# Reading a minibinder's interface with HisH

The target is the bacterial imidazole glycerol phosphate synthase subunit HisH: MNKPRPILSIIDIGISNIGSVVRAFQHLGVQPDLVADAAAVEGARAIVLPGVGAFGDGMAALRDKGLVEPLREAARAGKPILGLCLGMQLLADSSEEYGSHKGLGIIPGAVVRLKPGVGERVPNIGWCDVVPHDGTRLFRDFAASTPLYFVHGYHMICANPGHVAATMSFGGGQATVAVEHGNVFGIQCHPEKSQDAGLGILDAFVSIATEHTAS

The starting design is a 72-residue minibinder: HDFDVTREFLARFRPLLADYLPDSERRNSRRRPRYRFFGIDDYTREELIAILRMILEDDPAFRRALERAARQ

Structure prediction before any mutation:
């Protein structure tokens, strides 16, 4: 037993914007480590699952590194997990992005293509107003409507509405942009691009991780 | 670097990208000075590839225009 593991471990599967995410946590005074194997995931205190790109490629990268079952077990054990952008979507049961793909199945639901309304485009790129649901842990300090930065063409539909933590208006309805179930969290935005509000979400997760490991 | 090559490629087709990856200077200057918009230079290579794949899936006119420009 040499050095204690940092409070946060970021999953590095080679298809992510990991440097920007690391810098965002460093601004908060946290130095995460990067992990890419099952033993490191099993030993992690709290997990950040970032990602960009296609759902199928993300799941293939997780399988190639043997991370699917370790992540499922971490979730079952109550370990704090935060999925960012693609990483949120990988928490679902399935995705229709470029085919039919099974996900981690940690938060029941499906990832489907956004359907734009008047004046909207897919992919959705830019600042969108996000409305948190009451009682969410990641958004407890947020105003009723807060702009966050998005880059996505797909979104998660939860099987259980109680897992929806935040929405945005899109396509004449509401699109899920954050999820919470137990100690598992996901956000569709890029918090590293969302200025102070995005840092606030990451800081809330740091607090959750700190409280978990202090016990 | 691969990152620079990708940016140069997308910059050649900037007029086609205007609705997706706006010029940060034009979009940021007066409208929402608190909220930065991200141009081609602000994304990683992986992010740009993901964005391009999404545009090509959802915009057949963009795909045709890109194919015509690539033949020139």

The binder's first helix lies against target Arg121, and the following loop covers target Trp127, Tyr149 and Lys193. Its second helix runs from target Asn17 past Val151 and Pro123 to Tyr98. All structures and binding effects here are model predictions, and experiments might show something different. Each mutant is built on the current lead, initially the starting design.

## The second helix and its neighbors

In the second helix, Glu46 grazes target Ser16 and Val52, Glu47 bonds to target Asn17 and Lys193, Ile51 touches target Val151, and Glu57 meets target Tyr98 and Tyr154. What follows from changing glutamate 46 to valine, glutamate 47 to serine, isoleucine 51 to tryptophan and glutamate 57 to glycine?

Computed binding falls sharply, and no reliable pose emerges. A lost salt bridge, a crowded tryptophan and a helix-loosening glycine could each contribute.

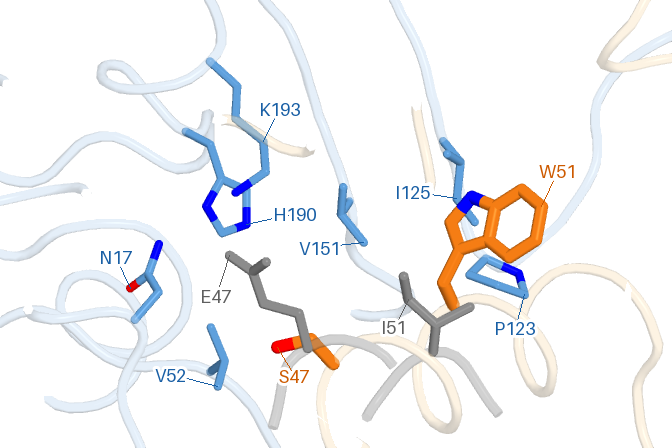
Glutamate 47 to serine and isoleucine 51 to tryptophan are overlaid on the lead's pose near target Asn17 and Val151, with old side chains gray, new ones orange and target residues blue. The close-ups each come from a single predicted structure, whose polar contacts are dashed; the text goes by what most predictions agree on, which may be fewer bonds.

Binder Phe38, in the loop, rests on target Tyr149 and Lys193, and helical Ile55 on target Pro123. How do phenylalanine 38 to alanine and isoleucine 55 to threonine fare?

The mutant ranks far lower and cannot be placed confidently. Removing the ring probably leaves a hydrophobic patch uncovered, though neither substitution is tested alone.

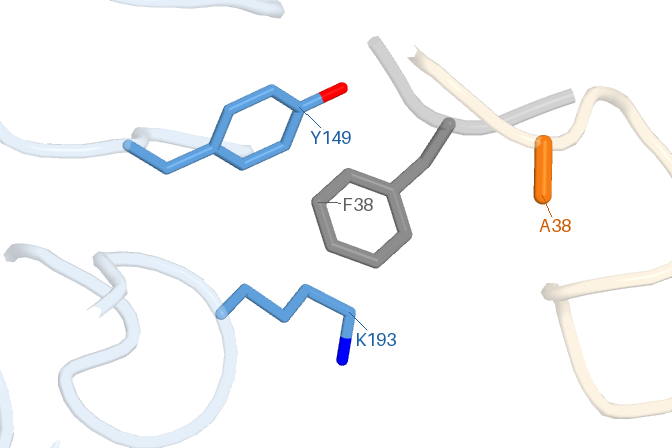
Phenylalanine 38 to alanine is overlaid on the lead's pose beside target Tyr149 and Lys193.

In the binder's loop, Arg32 brushes target Pro147, while Tyr43 hydrogen-bonds to target Tyr149 and leans on Lys193. What about arginine 32 to lysine with tyrosine 43 to phenylalanine?

The ranking is essentially unchanged, so the lead stays. Phe43 keeps the contact with target Lys193, binder Arg31 gains a salt bridge to target Asp129, and binder Ile51 reaches target Ile125. The tyrosine hydroxyl appears dispensable.

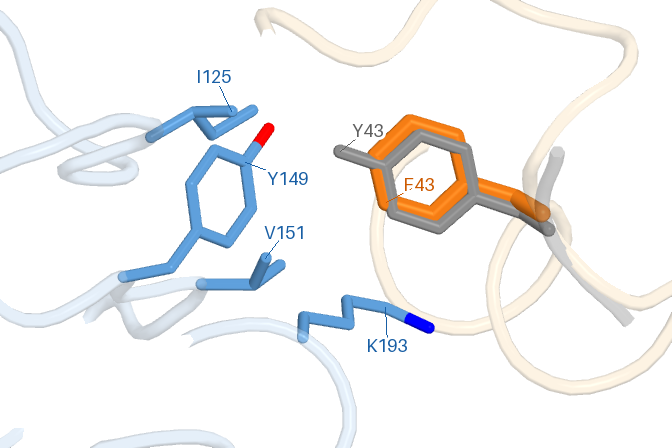
Tyrosine 43 to phenylalanine appears with target Tyr149, Val151 and Lys193.

Binder Tyr20 hydrogen-bonds to target Arg121, Arg34 skims target Gln195, and Glu47 and Asp58 pair with target Lys193 and Arg113, respectively. What comes of tyrosine 20 to histidine, arginine 34 to glutamine, glutamate 47 to proline and aspartate 58 to asparagine?

This mutant underperforms in silico, with an uncertain pose. Proline is a plausible cause, since it removes both a charge and a backbone hydrogen-bond donor.

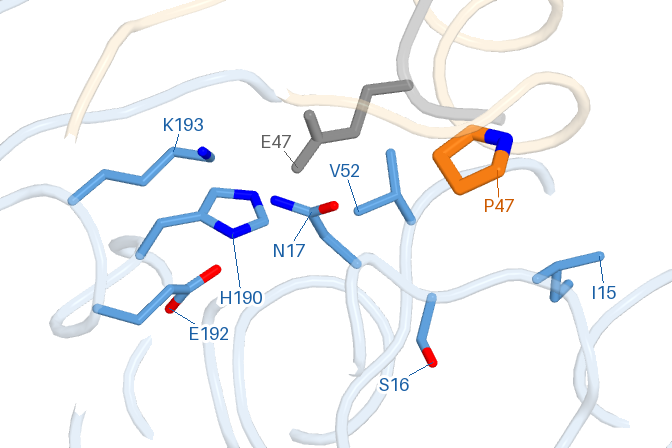
Glutamate 47 to proline is shown near target Asn17, Glu192 and Lys193.

Binder Arg53 forms a salt bridge with target Asp57, binder Glu57 hydrogen-bonds to target Tyr154, and both touch target Tyr98. How does the helix respond to arginine 53 to leucine and glutamate 57 to proline?

The calculation strongly disfavors the pair and settles on no pose. Leucine cannot form the salt bridge, and proline likely distorts the helix.

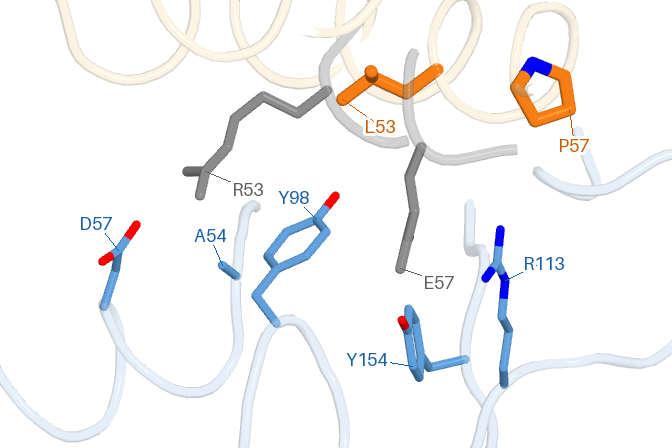
Arginine 53 to leucine and glutamate 57 to proline are superimposed on the lead's pose by target Asp57, Tyr98 and Tyr154.

## The aromatic loop and flanking helices

Binder Tyr35 lies against target Trp127 and Pro147, while binder Glu47 links target Asn17 and Lys193. What do tyrosine 35 to methionine and glutamate 47 to aspartate do?

They are predicted to destabilize the complex greatly, leaving its geometry unresolved. Aspartate keeps the charge but may be too short, and methionine lacks a flat aromatic face.

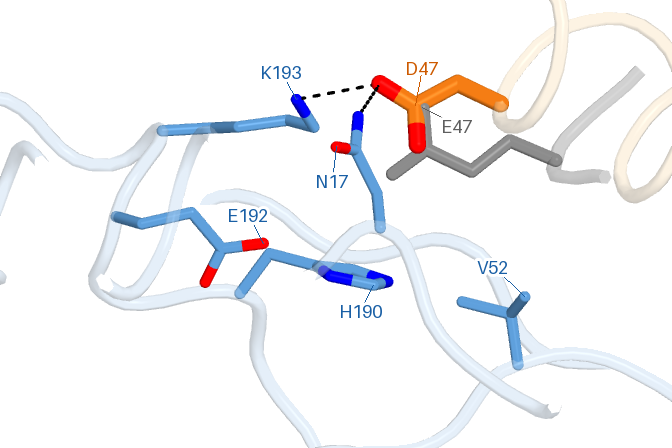
Glutamate 47 to aspartate is drawn with target Asn17 and Lys193.

Binder Tyr35, Phe38 and Tyr43 together cover target Trp127, Tyr149 and Lys193, and binder Asp59 just reaches target Arg121. What happens with tyrosine 35 to threonine, phenylalanine 38 to glutamine, tyrosine 43 to serine and aspartate 59 to valine?

Computed binding drops steeply, with no dependable pose. Smaller polar side chains probably cannot replace the surface these rings bury.

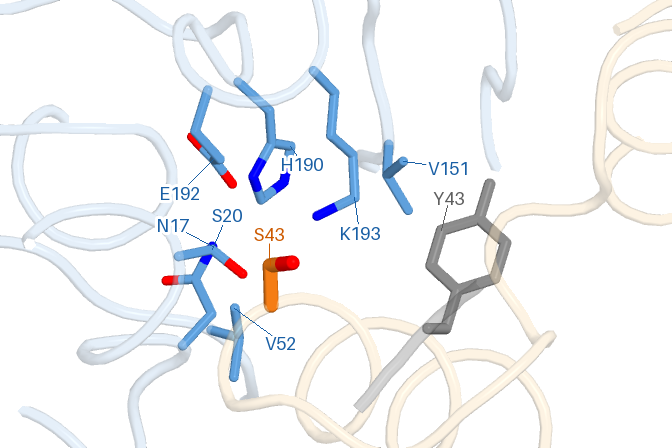
Tyrosine 43 to serine is overlaid on the lead's pose near target Val151 and Lys193.

Binder Tyr43 and Glu47 both engage target Lys193, while Ile51 meets target Val151 and Asp58 pairs with target Arg113. Where do tyrosine 43 to leucine, glutamate 47 to arginine, isoleucine 51 to leucine and aspartate 58 to glutamate leave the design?

It ranks far below the current lead and has no trustworthy placement. Reversing the charge beside target Lys193 may turn attraction into repulsion, although the other substitutions could matter too.

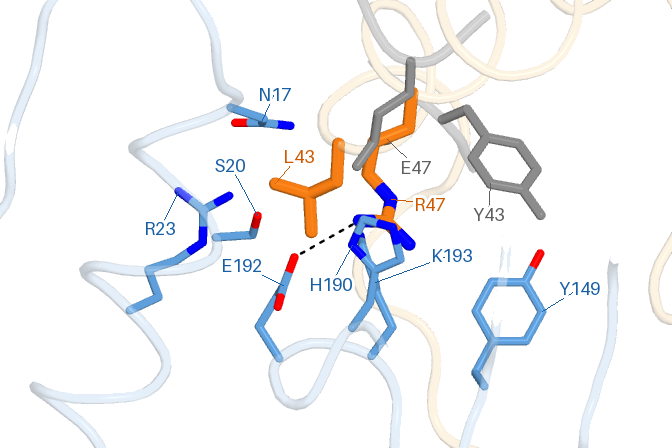
Glutamate 47 to arginine and tyrosine 43 to leucine appear near target Tyr149, Glu192 and Lys193.

Binder Tyr20 sits against target Arg121 and Pro123, and binder Tyr43 against target Lys193. What is the effect of tyrosine 20 to leucine with tyrosine 43 to glycine?

The mutant underperforms badly in silico, and its pose is unclear. Separate patches each lose a ring, and glycine may also loosen the loop.

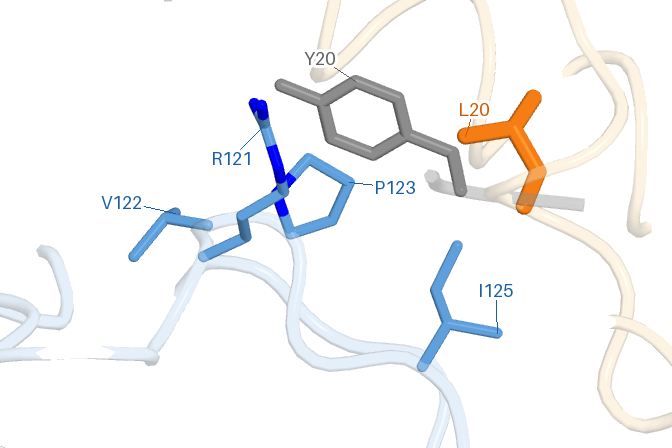
Tyrosine 20 to leucine is superimposed on the lead's pose beside target Arg121 and Pro123.

Binder Tyr35 and Phe37 touch target Trp127, Glu47 pairs with target Lys193, and Met54 nestles against target Pro123 and His152. How about tyrosine 35 to arginine, phenylalanine 37 to tyrosine, glutamate 47 to arginine and methionine 54 to tyrosine?

This set is heavily disfavored by the calculation, which finds no convincing pose. The charge reversal is again suspect, and a rigid ring may not fit where flexible methionine does.

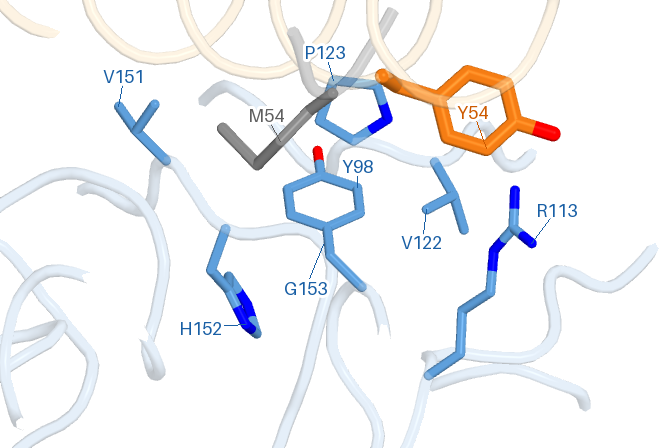
Methionine 54 to tyrosine is overlaid on the lead's pose among target Tyr98, Pro123 and His152.

Binder Tyr20 hydrogen-bonds to target Arg121, and binder Phe38 covers target Tyr149 and Lys193. What results from tyrosine 20 to phenylalanine and phenylalanine 38 to histidine?

Computed binding goes far down, without a reliable pose. Keeping rings is apparently insufficient: the missing hydroxyl, histidine's polarity or both may be responsible.

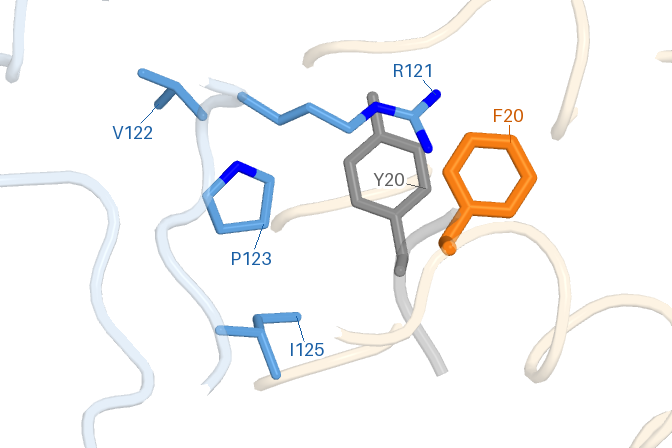
Tyrosine 20 to phenylalanine is shown with target Arg121 and Pro123.

## Around target Tyr98 and Trp127

Binder Glu57 touches target Tyr98 and hydrogen-bonds to Tyr154, while binder Asp58 pairs with target Arg113 and contacts Val122. What follows from glutamate 57 to tyrosine and aspartate 58 to asparagine?

The mutant ranks higher and becomes the current lead. Tyr57 rests on target Tyr98 but gives up Tyr154, and Asn58 hydrogen-bonds to target Arg113 while lying against it and Val122. Aromatic packing and a neutral hydrogen bond may outweigh the lost interactions. Asn58 also appears in an earlier, lower-ranking mutant, so its own contribution is uncertain.

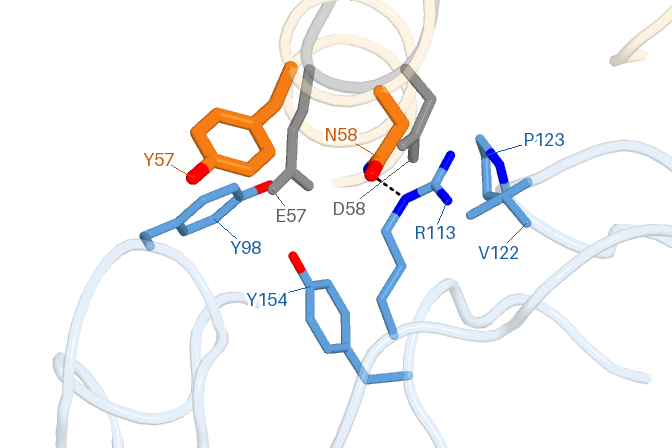
Glutamate 57 to tyrosine and aspartate 58 to asparagine appear with target Tyr98, Arg113 and Val122.

In this lead, binder Glu25, Asn28 and Phe37 make no lasting target contact, and Phe38 still covers target Tyr149 and Lys193. How do glutamate 25 to glutamine, asparagine 28 to arginine, phenylalanine 37 to leucine and phenylalanine 38 to leucine fare?

They are predicted to stabilize the complex and are all carried forward. Leu38 preserves the packing, suggesting that hydrophobic bulk suffices there. Binder Leu37 grazes target Trp127 and binder Arg32 settles against it, while binder Arg34 and Arg36 lose backbone hydrogen bonds to target Gln195. Gln25 and Arg28 find no steady partners, so the contacts do not readily explain the gain.

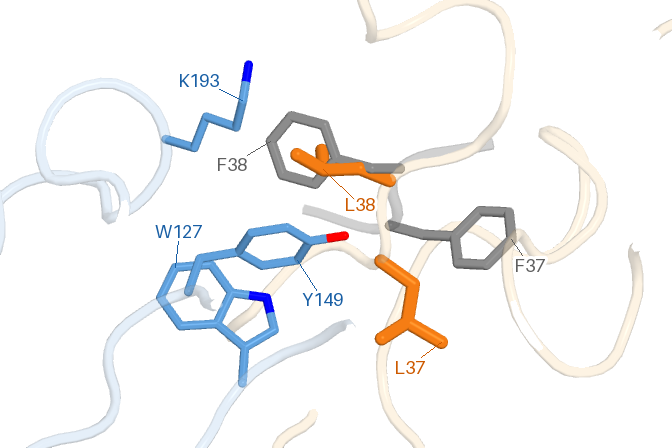
Phenylalanine 37 to leucine and phenylalanine 38 to leucine are drawn with target Trp127, Tyr149 and Lys193.

## From target Asn17 to Pro123

Binder Thr44 lightly touches target Asn17, while Leu66, in the third helix, has no regular target partner. What do threonine 44 to serine and leucine 66 to isoleucine change?

Computed binding holds about level, and neither is kept. Ser44 contacts target Asn17 more fully, but these conservative substitutions seem to matter little.

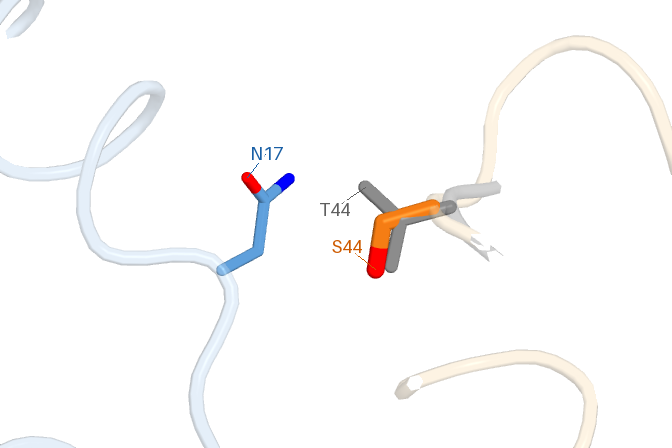
Threonine 44 to serine is shown beside target Asn17.

Binder Tyr43 still hydrogen-bonds to target Tyr149 and leans on Lys193, and binder Ile55 rests on target Pro123. What happens with tyrosine 43 to phenylalanine and isoleucine 55 to alanine?

The mutant outperforms the current lead in silico and replaces it. Phe43 contacts target Tyr149, Val151 and Lys193, while Ala55 only skims Pro123. Binder Asp23 takes over from Asp19 in pairing with target Arg121, binder Gln25 reaches target Ile125 and Gly126, and binder Tyr20 leaves target Pro123. Since Phe43 brings no gain in its earlier setting, the smaller Ala55 may let the helices resettle, though the intervening substitutions could also contribute.

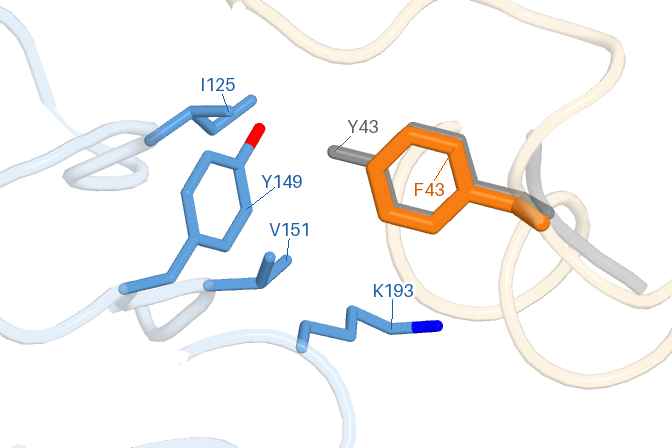
Tyrosine 43 to phenylalanine appears among target Ile125, Tyr149, Val151 and Lys193.

Binder Ser24 brushes target Arg121 and Ile125, and Ser29 brushes target Trp127. Binder Arg28 now bonds to target Glu120 and Asn124, while Met54 contacts target Tyr98, Pro123, Val151 and His152. What comes of serine 24 to methionine, arginine 28 to leucine, serine 29 to glycine and methionine 54 to asparagine?

The ranking hardly moves, and the lead stands. Met24 lies against target Arg121 and Ile125, Leu28 meets target Gly126, and Gly29 has no steady contact. Asn54 retains target Pro123 and the backbone hydrogen bond to Tyr98, and binder Asp42 gains one to target Lys193. The new contacts plausibly offset those lost.

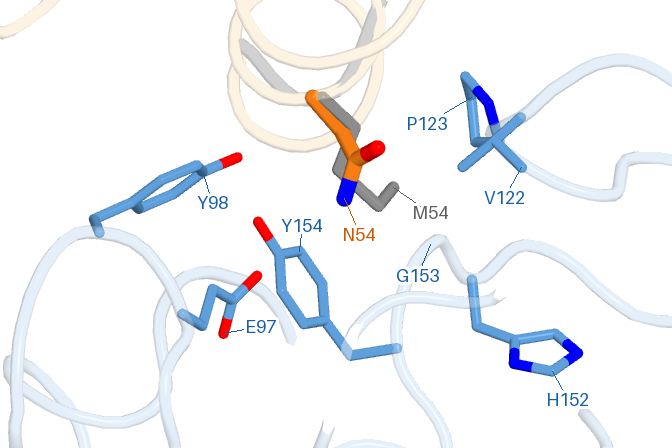
Methionine 54 to asparagine is drawn with target Tyr98, Pro123 and His152.

## The whole interface

The best design overall ranks far above the start and has a confidently predicted interface. It carries Gln25, Arg28, Leu37, Leu38, Phe43, Ala55, Tyr57 and Asn58: HDFDVTREFLARFRPLLADYLPDSQRRRSRRRPRYRLLGIDDFTREELIAILRMALYNDPAFRRALERAARQ

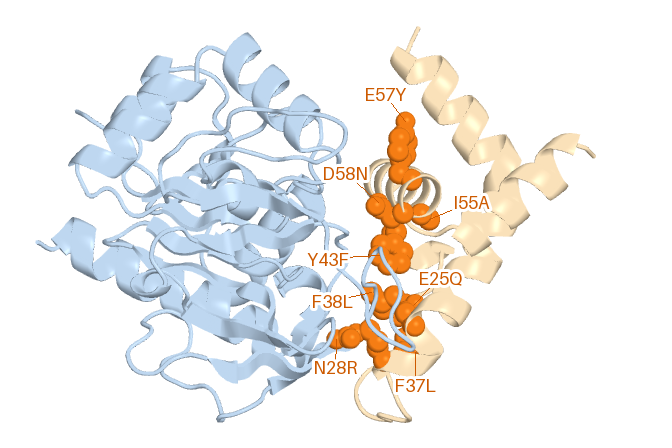
The final complex shows the target in pale blue and the binder in pale orange, with side chains that differ from the start as orange spheres.

Because every mutant combines substitutions, preferences at single positions remain inferences. In the binder's loop, the predictions favor Tyr35 against target Trp127 and Pro147, with a sizable hydrophobic residue at 38 and an aromatic ring at 43 over target Tyr149 and Lys193.

Along the second helix, they favor Glu47 between target Asn17 and Lys193, Ile51 on target Val151, Arg53 opposite target Asp57, Tyr57 on target Tyr98 and Asn58 beside target Arg113. Position 55 can be small. In the first helix, the favored design sets Tyr20 and Asp23 against target Arg121, and Arg28 against target Glu120.

The predictions disfavor combinations that put proline or glycine in the second helix, shorten Glu47 or reverse its charge, replace Tyr20, or trade the rings at 35, 38 and 43 for small or polar side chains.